Edits to a Minibinder Against a Galectin

The target is a galectin from Neoheterodontei: MGTHRQRLYHSSTVLTHPTPTTMVKVIESPEVPFVHFMDTDWIQRIYIKGKAPAGGSRFTVYLQRGSESEPDEVAFVFDARFNFGECHKKIVTNHKREGNWGSEEDGDCPFPFEEEQDFKIKIVVEDDSFKVYVNGEKLLEYEQKLSMKTINCIRIENDVVLDQVKLK

The starting design is: VSAEELRRQKAELRAQVPSMTDEELEARIAELKRFEQEVGASFGLGSFSSVLSDAAIERYNRRRAAAASGEPPPQ

Co-folded model of the target and the binder:
């Protein structure tokens, strides 16, 4: 059965000027652990809406090459530690290059998350940095020791419930 | 414990994950969470976060498969 395609052409109105395509990928109510391959050629912003449950220890966002739990390349990891060993309400960031973790950075930034409260994380990918905003406020900036262009996967895991992940 | 021995232990534990029963998997996840709290490290040689991650992913996959078939999820 052929489709009734284009018998009614309206194409005479078109200068074939391609409209610039703004790529957006939205994943609603994803489950955790969340593993998603992404085309980093166009991604400039990562939005994460979610909530940390009461009694949770930590949740983690990885921007990495491949989907493995022991990747060789991680451009950026964001670890929100409510209670984890001796850490209490600390944000820890790092990267991994050629199988080796860098030095952890635990800034003196205020911990922006509350248990059972909805949050919005925005990660802005710039040429030389990742800038992280939480609930509209700038939280930290992490220098890209490993280019975002070398990675293709986002993982989100541990003590978090997700409402939406948006790649823009 | 040497760096090489820690790497070997992590690789062995990760390799076991697919063959665990549902009960063994839940027990392993609980054990790894307790260990992780005691160590307080999520990066580097002393961290077993990758083993915990593999176990959590396997549990999630089993639960998703059970939901698709209409079976109750494993414990």
């Amino acid at each position: 059965m052929g489709t009734h395609r284009q018998r009614l052409y309206h194409s005479s109105t078109v200068l074939t000027h391609p409209t610039p395509t703004t790529m957006v990928k939205v994943i609603e109510s994803p489950e955790v652990p969340f593993v998603h391959f992404m085309d980093t050629d166009w991604i400039q912003r990562i939005y994460i809406k979610g909530k940390a449950p009461a009694g949770g220890s930590r949740f983690t966002v990885y921007l990495q090459r491949g989907s493995e739990s022991e990747p060789d390349e991680v451009a950026f990891v964001f670890d929100a530690r409510f209670n984890f060993g001796e850490c209490h309400k600390k944000i820890v960031t790092n990267h991994k290059r050629e199988g080796n973790w860098g030095s952890e950075e635990d800034g003196d930034c205020p911990f922006p998350f509350e248990e059972e409260q909805d949050f919005k994380i925005k990660i802005v990918v710039e040429d030389d940095s990742f800038k992280v905003y939480v609930n509209g406020e700038k939280l930290l900036e992490y220098e890209q020791k490993l280019s975002m262009k070398t990675i293709n996967c986002i993982r989100i895991e541990n003590d978090v419930v997700l409402d939406q992940v948006k790649l823009k | 414990v040497s760096a090489e021995e820690l790497r070997r232990q992590k690789a062995e534990l990760r390799a076991q994950v697919p063959s665990m029963t549902d009960e063994e998997l839940e027990a392993r996840i609980a054990e790894l969470k307790r260990f992780e709290q005691e160590v307080g490290a999520s990066f580097g040689l002393g961290s077993f976060s990758s083993v915990l991650s593999d176990a959590a992913i396997e549990r999630y996959n089993r639960r998703r498969a059970a939901a698709a078939s209409g079976e109750p999820p494993p414990q």

All structures and binding effects described here come from computation, not from measurement.

1. How does the binder fare with E36->A, S49->H, D54->A and I57->Y? Prediction: It binds far more weakly than the starting design in silico. Originally, binder E36 forms a salt bridge with target R58, S49 hydrogen-bonds to R58, D54 hydrogen-bonds to target S69, and I57 rests on target P33. The mutant cannot be placed reliably, so its contacts are unknown. Removing two carboxylates while enlarging two other side chains could be costly, but no single edit can be blamed.

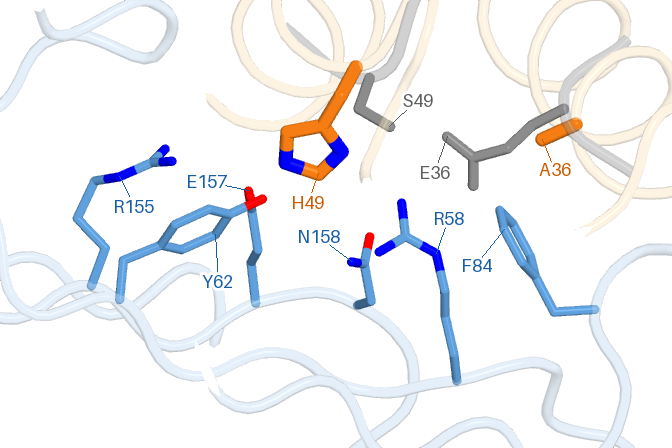
S49->H and E36->A overlaid on the earlier pose near target R58 and F84, with old side chains gray, new ones orange and target residues blue. Only one of the repeated predictions is pictured each time, with dashes for its possible hydrogen bonds; the text follows the consensus of the predictions, so the two can differ.

2. What happens with E36->V, G40->Y, A41->K and F43->L? Prediction: Affinity is much lower than at the start. In the binder's loop, G40 and A41 graze target F84, while F43 nestles among target V77, V92, N94, W101 and E104. No dependable pose emerges for the mutant. Crowding the loop, removing its aromatic ring and losing the charge of binder E36 are all possible causes.

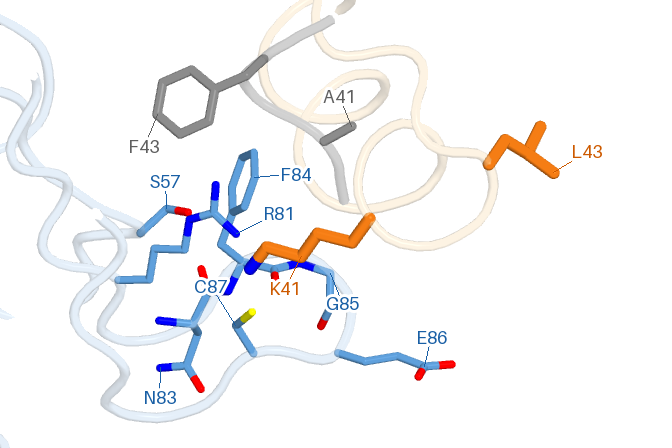
F43->L and A41->K overlaid on the earlier pose near target R81, N83 and F84.

3. What do E36->Q, F43->T, L52->K and Y60->L do together? Prediction: The mutant underperforms the starting design badly in silico, and its placement is uncertain. Glutamine lacks the charge that pairs binder E36 with target R58, and threonine offers far less surface than F43. Binder L52 originally just brushes target N158, and Y60 lies against target E31 and P33. The effects of these edits cannot be separated.

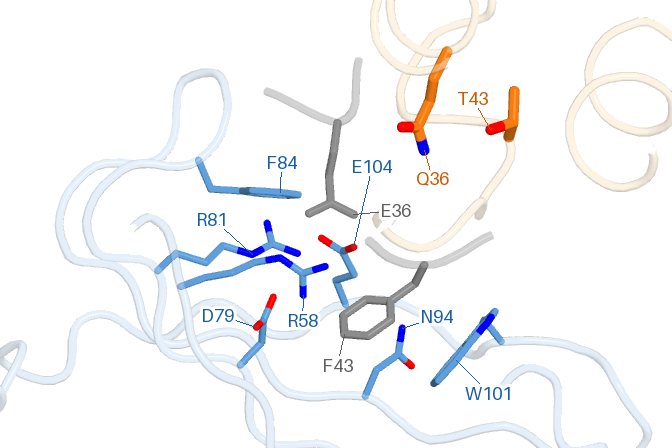
F43->T and E36->Q overlaid on the earlier pose near target R58, F84 and W101.

4. What about G44->E alone? Prediction: Binding is far weaker in silico, with no reliable pose. Binder G44 sits in the loop and only skims target W101. The position may have no room for an acidic side chain, or the loop may need a backbone shape that glycine adopts most easily.

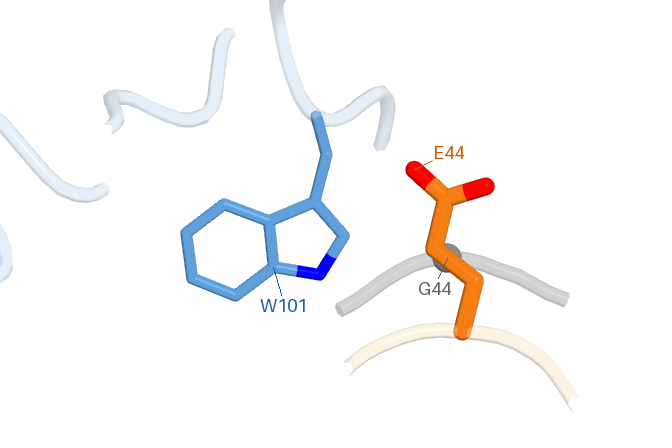
G44->E beside target W101.

5. How do G40->A and S42->A affect the design? Prediction: Affinity falls far below that of the start. Binder S42 hydrogen-bonds to target D79 and R81 and touches F84, while G40 lies loosely against target R81, F84 and G85. The mutant has no trustworthy pose. Alanine removes the hydroxyl at 42 and adds a methyl group at 40, and either could matter.

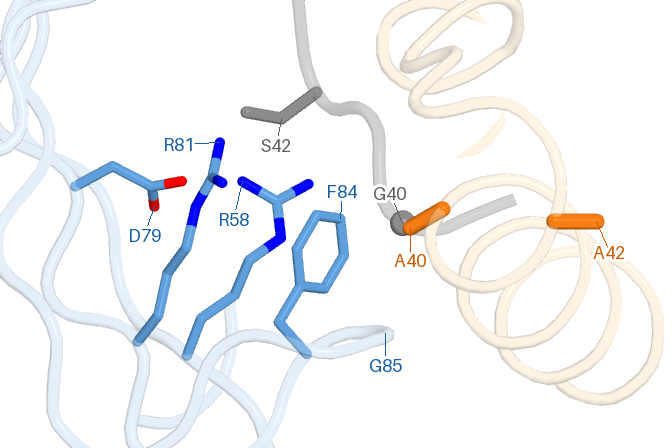
S42->A and G40->A overlaid on the earlier pose near target D79, R81 and F84.

6. What is the effect of S53->N? Prediction: The mutant is expected to bind much more weakly, and it cannot be positioned with confidence. Binder S53, in the third helix, hydrogen-bonds to target R155 and E157. Asparagine can form hydrogen bonds too, so its extra size or different geometry is a likelier problem than its polarity.

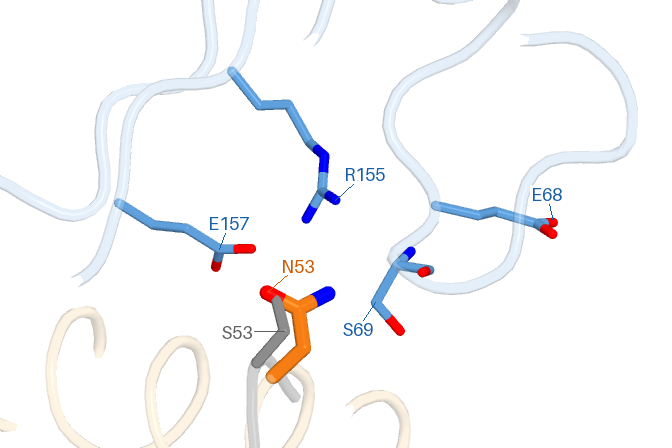
S53->N overlaid on the earlier pose near target R155 and E157.

7. How does the design respond to S42->P and F43->W? Prediction: It outperforms the start in silico and becomes the best design so far. Binder P42 trades serine's hydrogen bonds for close contact with target R58 and R81, while still touching F84. W43 keeps phenylalanine's neighbours, adds target D79 and hydrogen-bonds to target Y62. The larger ring plausibly fills this site better, and proline may steady the loop, though neither edit is tested alone. Elsewhere, binder K10 gains a salt bridge with target E70, and S53 loses its bond to target R155.

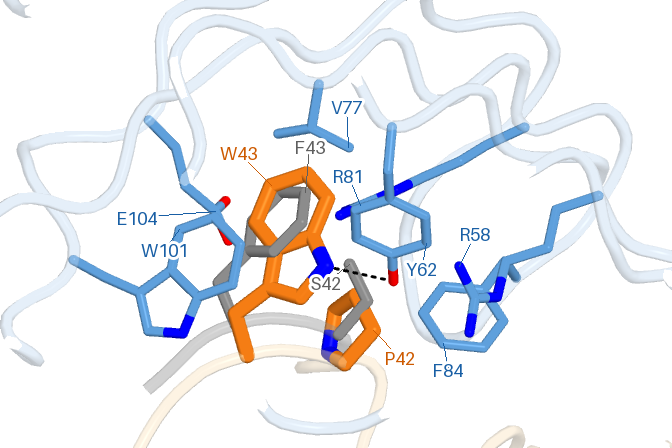
F43->W and S42->P among target R58, Y62, R81, F84 and W101.

8. With P42 and W43 in place, what does L45->P do? Prediction: Affinity is higher, and this mutant is now the best design so far. Neither leucine nor proline at binder position 45 touches the target consistently, so contacts do not explain the gain. Proline may help hold the loop in its bound shape.

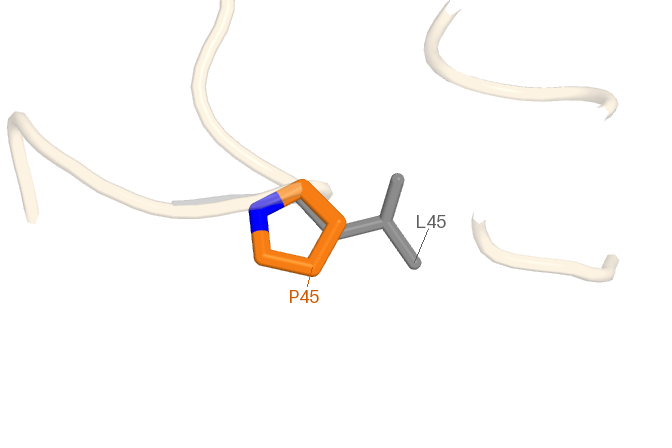
L45->P, with no target residue near enough to be drawn.

9. What follows from W43->I? Prediction: The mutant binds far more weakly in silico than the best design so far. Of tryptophan's many target partners, isoleucine keeps only W101, and the hydrogen bond to Y62 is gone. Binder P42 also loses touch with target R58, and Q37 with target S57 and F84. New contacts from binder R14 and K33 do not compensate. The site appears to need a broad ring, and a smaller branched hydrophobe is no substitute.

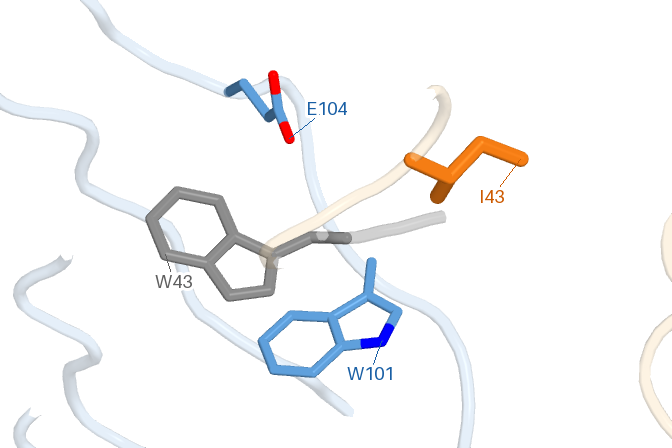
W43->I near target W101 and E104, with the old binder overlaid on the new pose.

10. How do A11->E, F35->H, A56->L and Y60->H perform as a set? Prediction: The mutant is expected to bind more tightly, and it carries all four edits forward as the best design so far. Binder Y60 only leans on target E31, whereas H60 hydrogen-bonds to it and also meets P33. L56 brushes target N158 as well as P33. Binder positions 11 and 35 make no lasting target contact before or after. The new hydrogen bond may help, but the gain belongs to the set as a whole.

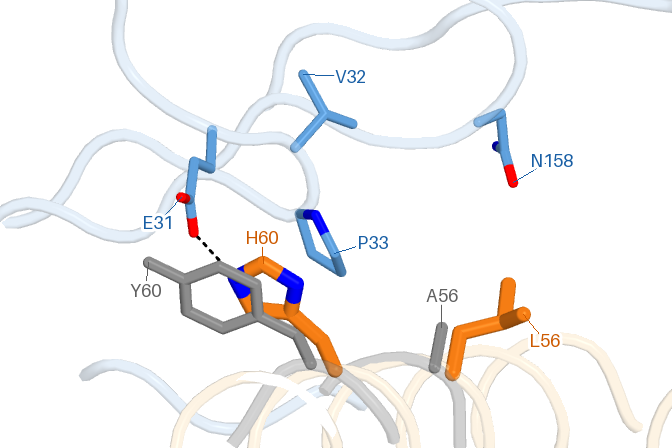
Y60->H and A56->L near target E31, P33 and N158.

11. What do I57->L and H60->Y change? Prediction: Affinity is about the same, and the best design so far stands. Binder L57 covers target P33 as isoleucine does. Here Y60 matches histidine's hydrogen bond to target E31 and its contact with E31 and P33, while the backbone of binder S50 gains a bond to target S69. Either polar ring seems to suit position 60, which casts doubt on histidine as the source of the previous gain.

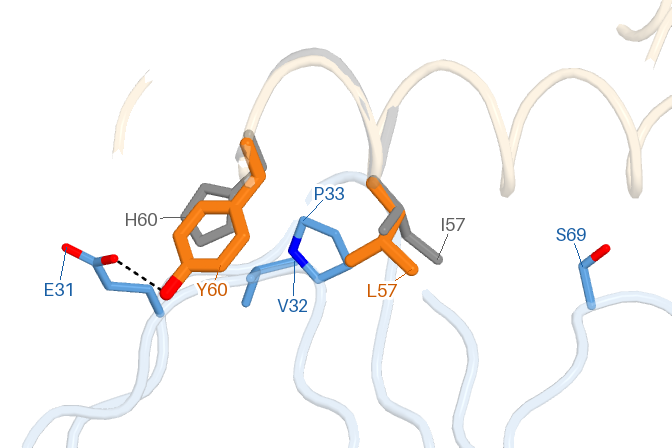
H60->Y and I57->L near target E31, P33 and S69.

12. What comes of P42->W, W43->T, S50->G and S53->N? Prediction: In silico the mutant underperforms by a wide margin, with no credible pose. The loop edits put a bulky ring where binder P42 meets target R58, R81 and F84, and remove the ring at 43. Glycine lacks the hydroxyl that links binder S50 to target E70. S53->N is very damaging by itself in mutant 6, so the share of the other edits is unknown.

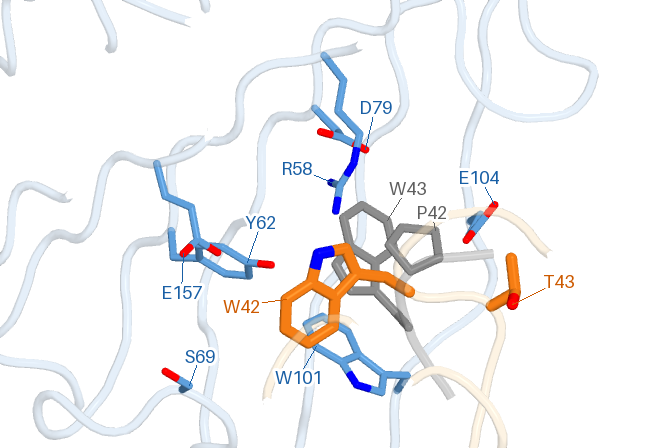
W43->T and P42->W overlaid on the earlier pose near target R58, Y62 and W101.

13. What does I57->L do by itself? Prediction: The mutant performs about as well in silico as the best design so far and is not kept. Both side chains rest against target P33, and the backbone bond from binder S50 to target S69 appears again. The proline ring seems to accept either hydrophobic shape.

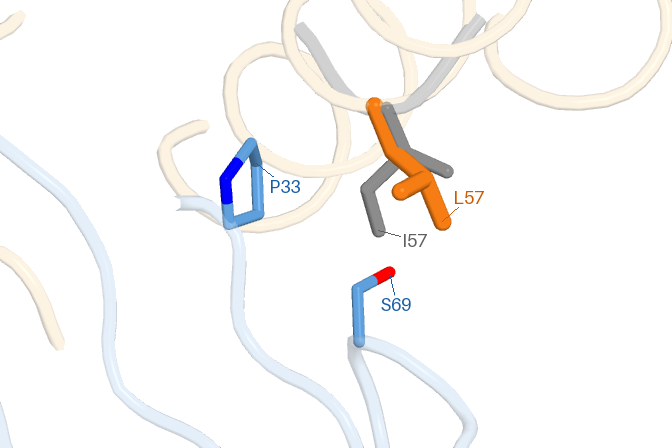
I57->L near target P33 and S69.

14. What if P42->S, W43->F, L56->A and H60->Y restore four starting residues? Prediction: Affinity is lower. Binder S42 regains hydrogen bonds to target D79 and R81 but leaves R58. F43 occupies the same site as tryptophan, without the bond to target Y62. A56 no longer reaches target N158, and Y60 makes no hydrogen bond to target E31. Elsewhere, binder K33 and S49 gain polar contacts, while Q37 loses its hydrogen bond to target S57. The result fits a preference for P42 with W43, though it does not isolate them.

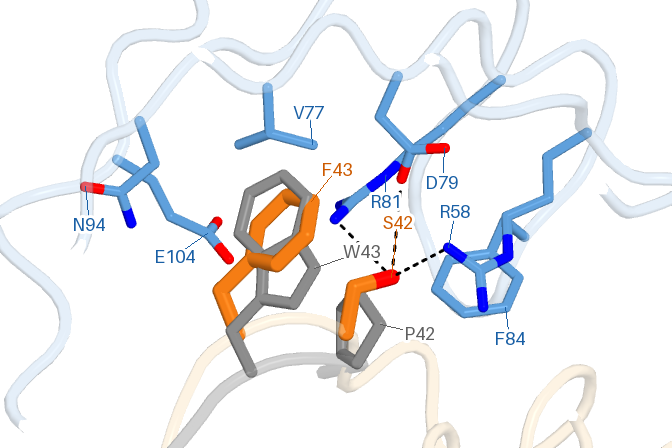
W43->F and P42->S among target R58, D79, R81 and F84.

15. How does G44->E fare alongside H60->Y? Prediction: The mutant is expected to bind far more weakly. Binder E44 comes close to target E104, which carries the same charge. The binder shifts, P42 loses contact with target R58, R81 and F84, and Y60 touches target E31 and P33 without a hydrogen bond. Since Y60 is tolerated in mutant 11 and E44 is harmful alone in mutant 4, the glutamate is the likely cause, perhaps through repulsion.

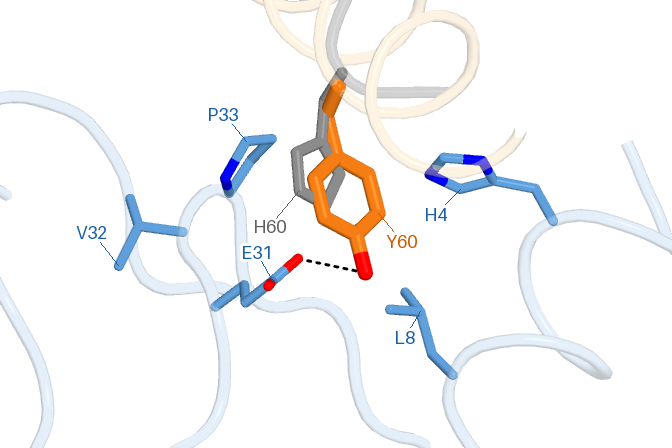
H60->Y near target E31, V32 and P33.

16. Does E71->Q make a difference? Prediction: Affinity is essentially unchanged, and the edit is not carried forward. Binder position 71, in the tail, has no regular target contact with either side chain, so its charge appears unimportant. A hydrogen bond from binder Q37 to the backbone of target N83 appears without evident benefit.

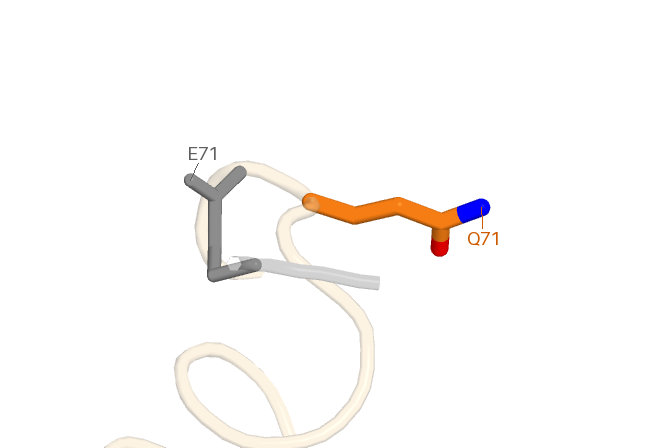
E71->Q with the old binder overlaid on the new pose and no target residue near enough to be drawn.

17. What is the outcome of S53->H? Prediction: The mutant underperforms sharply in silico. Binder H53 keeps serine's hydrogen bond to target E157 and adds contact with target S69 and R155, so lost bonding at this position does not explain the drop. Together with the asparagine result, this suggests a tight space that suits a small side chain.

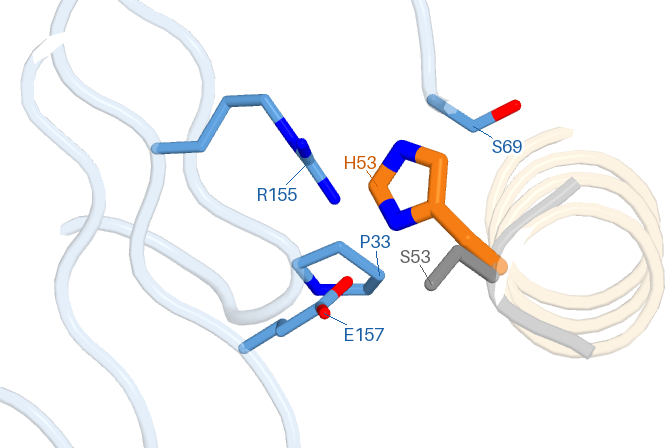
S53->H near target S69, R155 and E157.

18. How does Q37->L affect binding? Prediction: It is weaker in silico, and the edit is not kept. Binder Q37, in the second helix, lies against target F84 and hydrogen-bonds to target S57 and the backbone of G85. Leucine retains only the F84 contact. The amide probably matters because it satisfies the polar groups beside that aromatic ring.

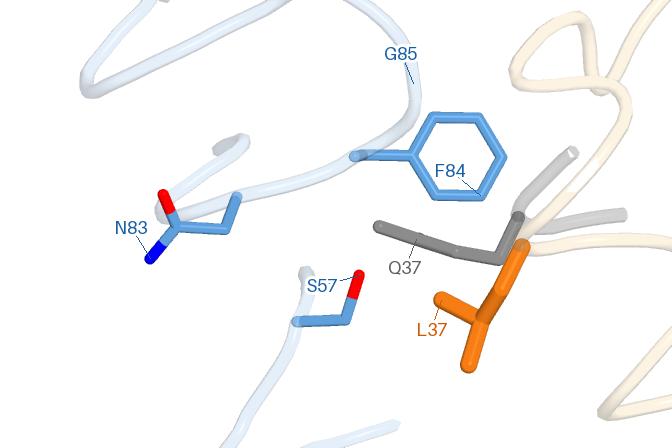
Q37->L near target S57, F84 and G85.

The best design overall is mutant 10, which is predicted to bind far more tightly than the start. It carries A11->E, F35->H, S42->P, F43->W, L45->P, A56->L and Y60->H.

Its sequence is: VSAEELRRQKEELRAQVPSMTDEELEARIAELKRHEQEVGAPWGPGSFSSVLSDALIERHNRRRAAAASGEPPPQ

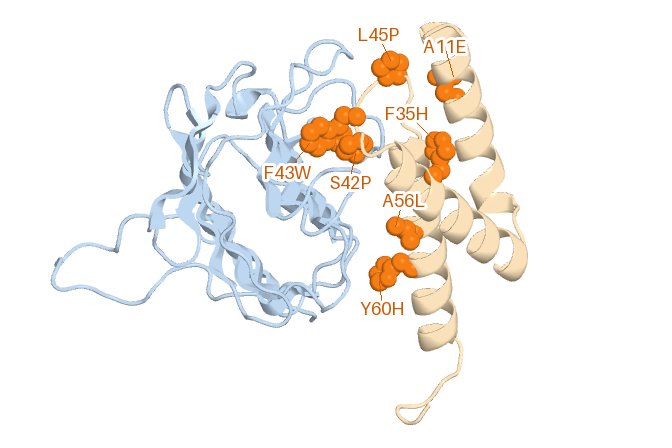
The final complex, with the target pale blue, the binder pale orange and side chains that differ from the start as orange spheres.

What does this target want from a binder? The predictions favor a large aromatic residue at binder position 43, with tryptophan lying among target V77, D79, V92, N94, W101 and E104 and hydrogen-bonding to Y62. Around it, they favor proline at 42 against target R58, R81 and F84, glycine at 44, and proline at 45.

On the binder's helices, they favor an amide at 37 for target S57 and G85, and a small serine at 53 for target E157. Isoleucine or leucine at 57 suits target P33, and histidine or tyrosine at 60 suits target E31. The modelled interface also includes salt bridges from binder K10, E36 and R64 to target E70, R58 and E31, respectively, and hydrogen bonds from binder S50 and D54 to target E70 and S69. None of those five positions is tested alone.

The predictions argue against a smaller, non-aromatic residue at binder position 43, an acid at 44 near target E104, a larger side chain at 53, and a purely hydrophobic one at 37.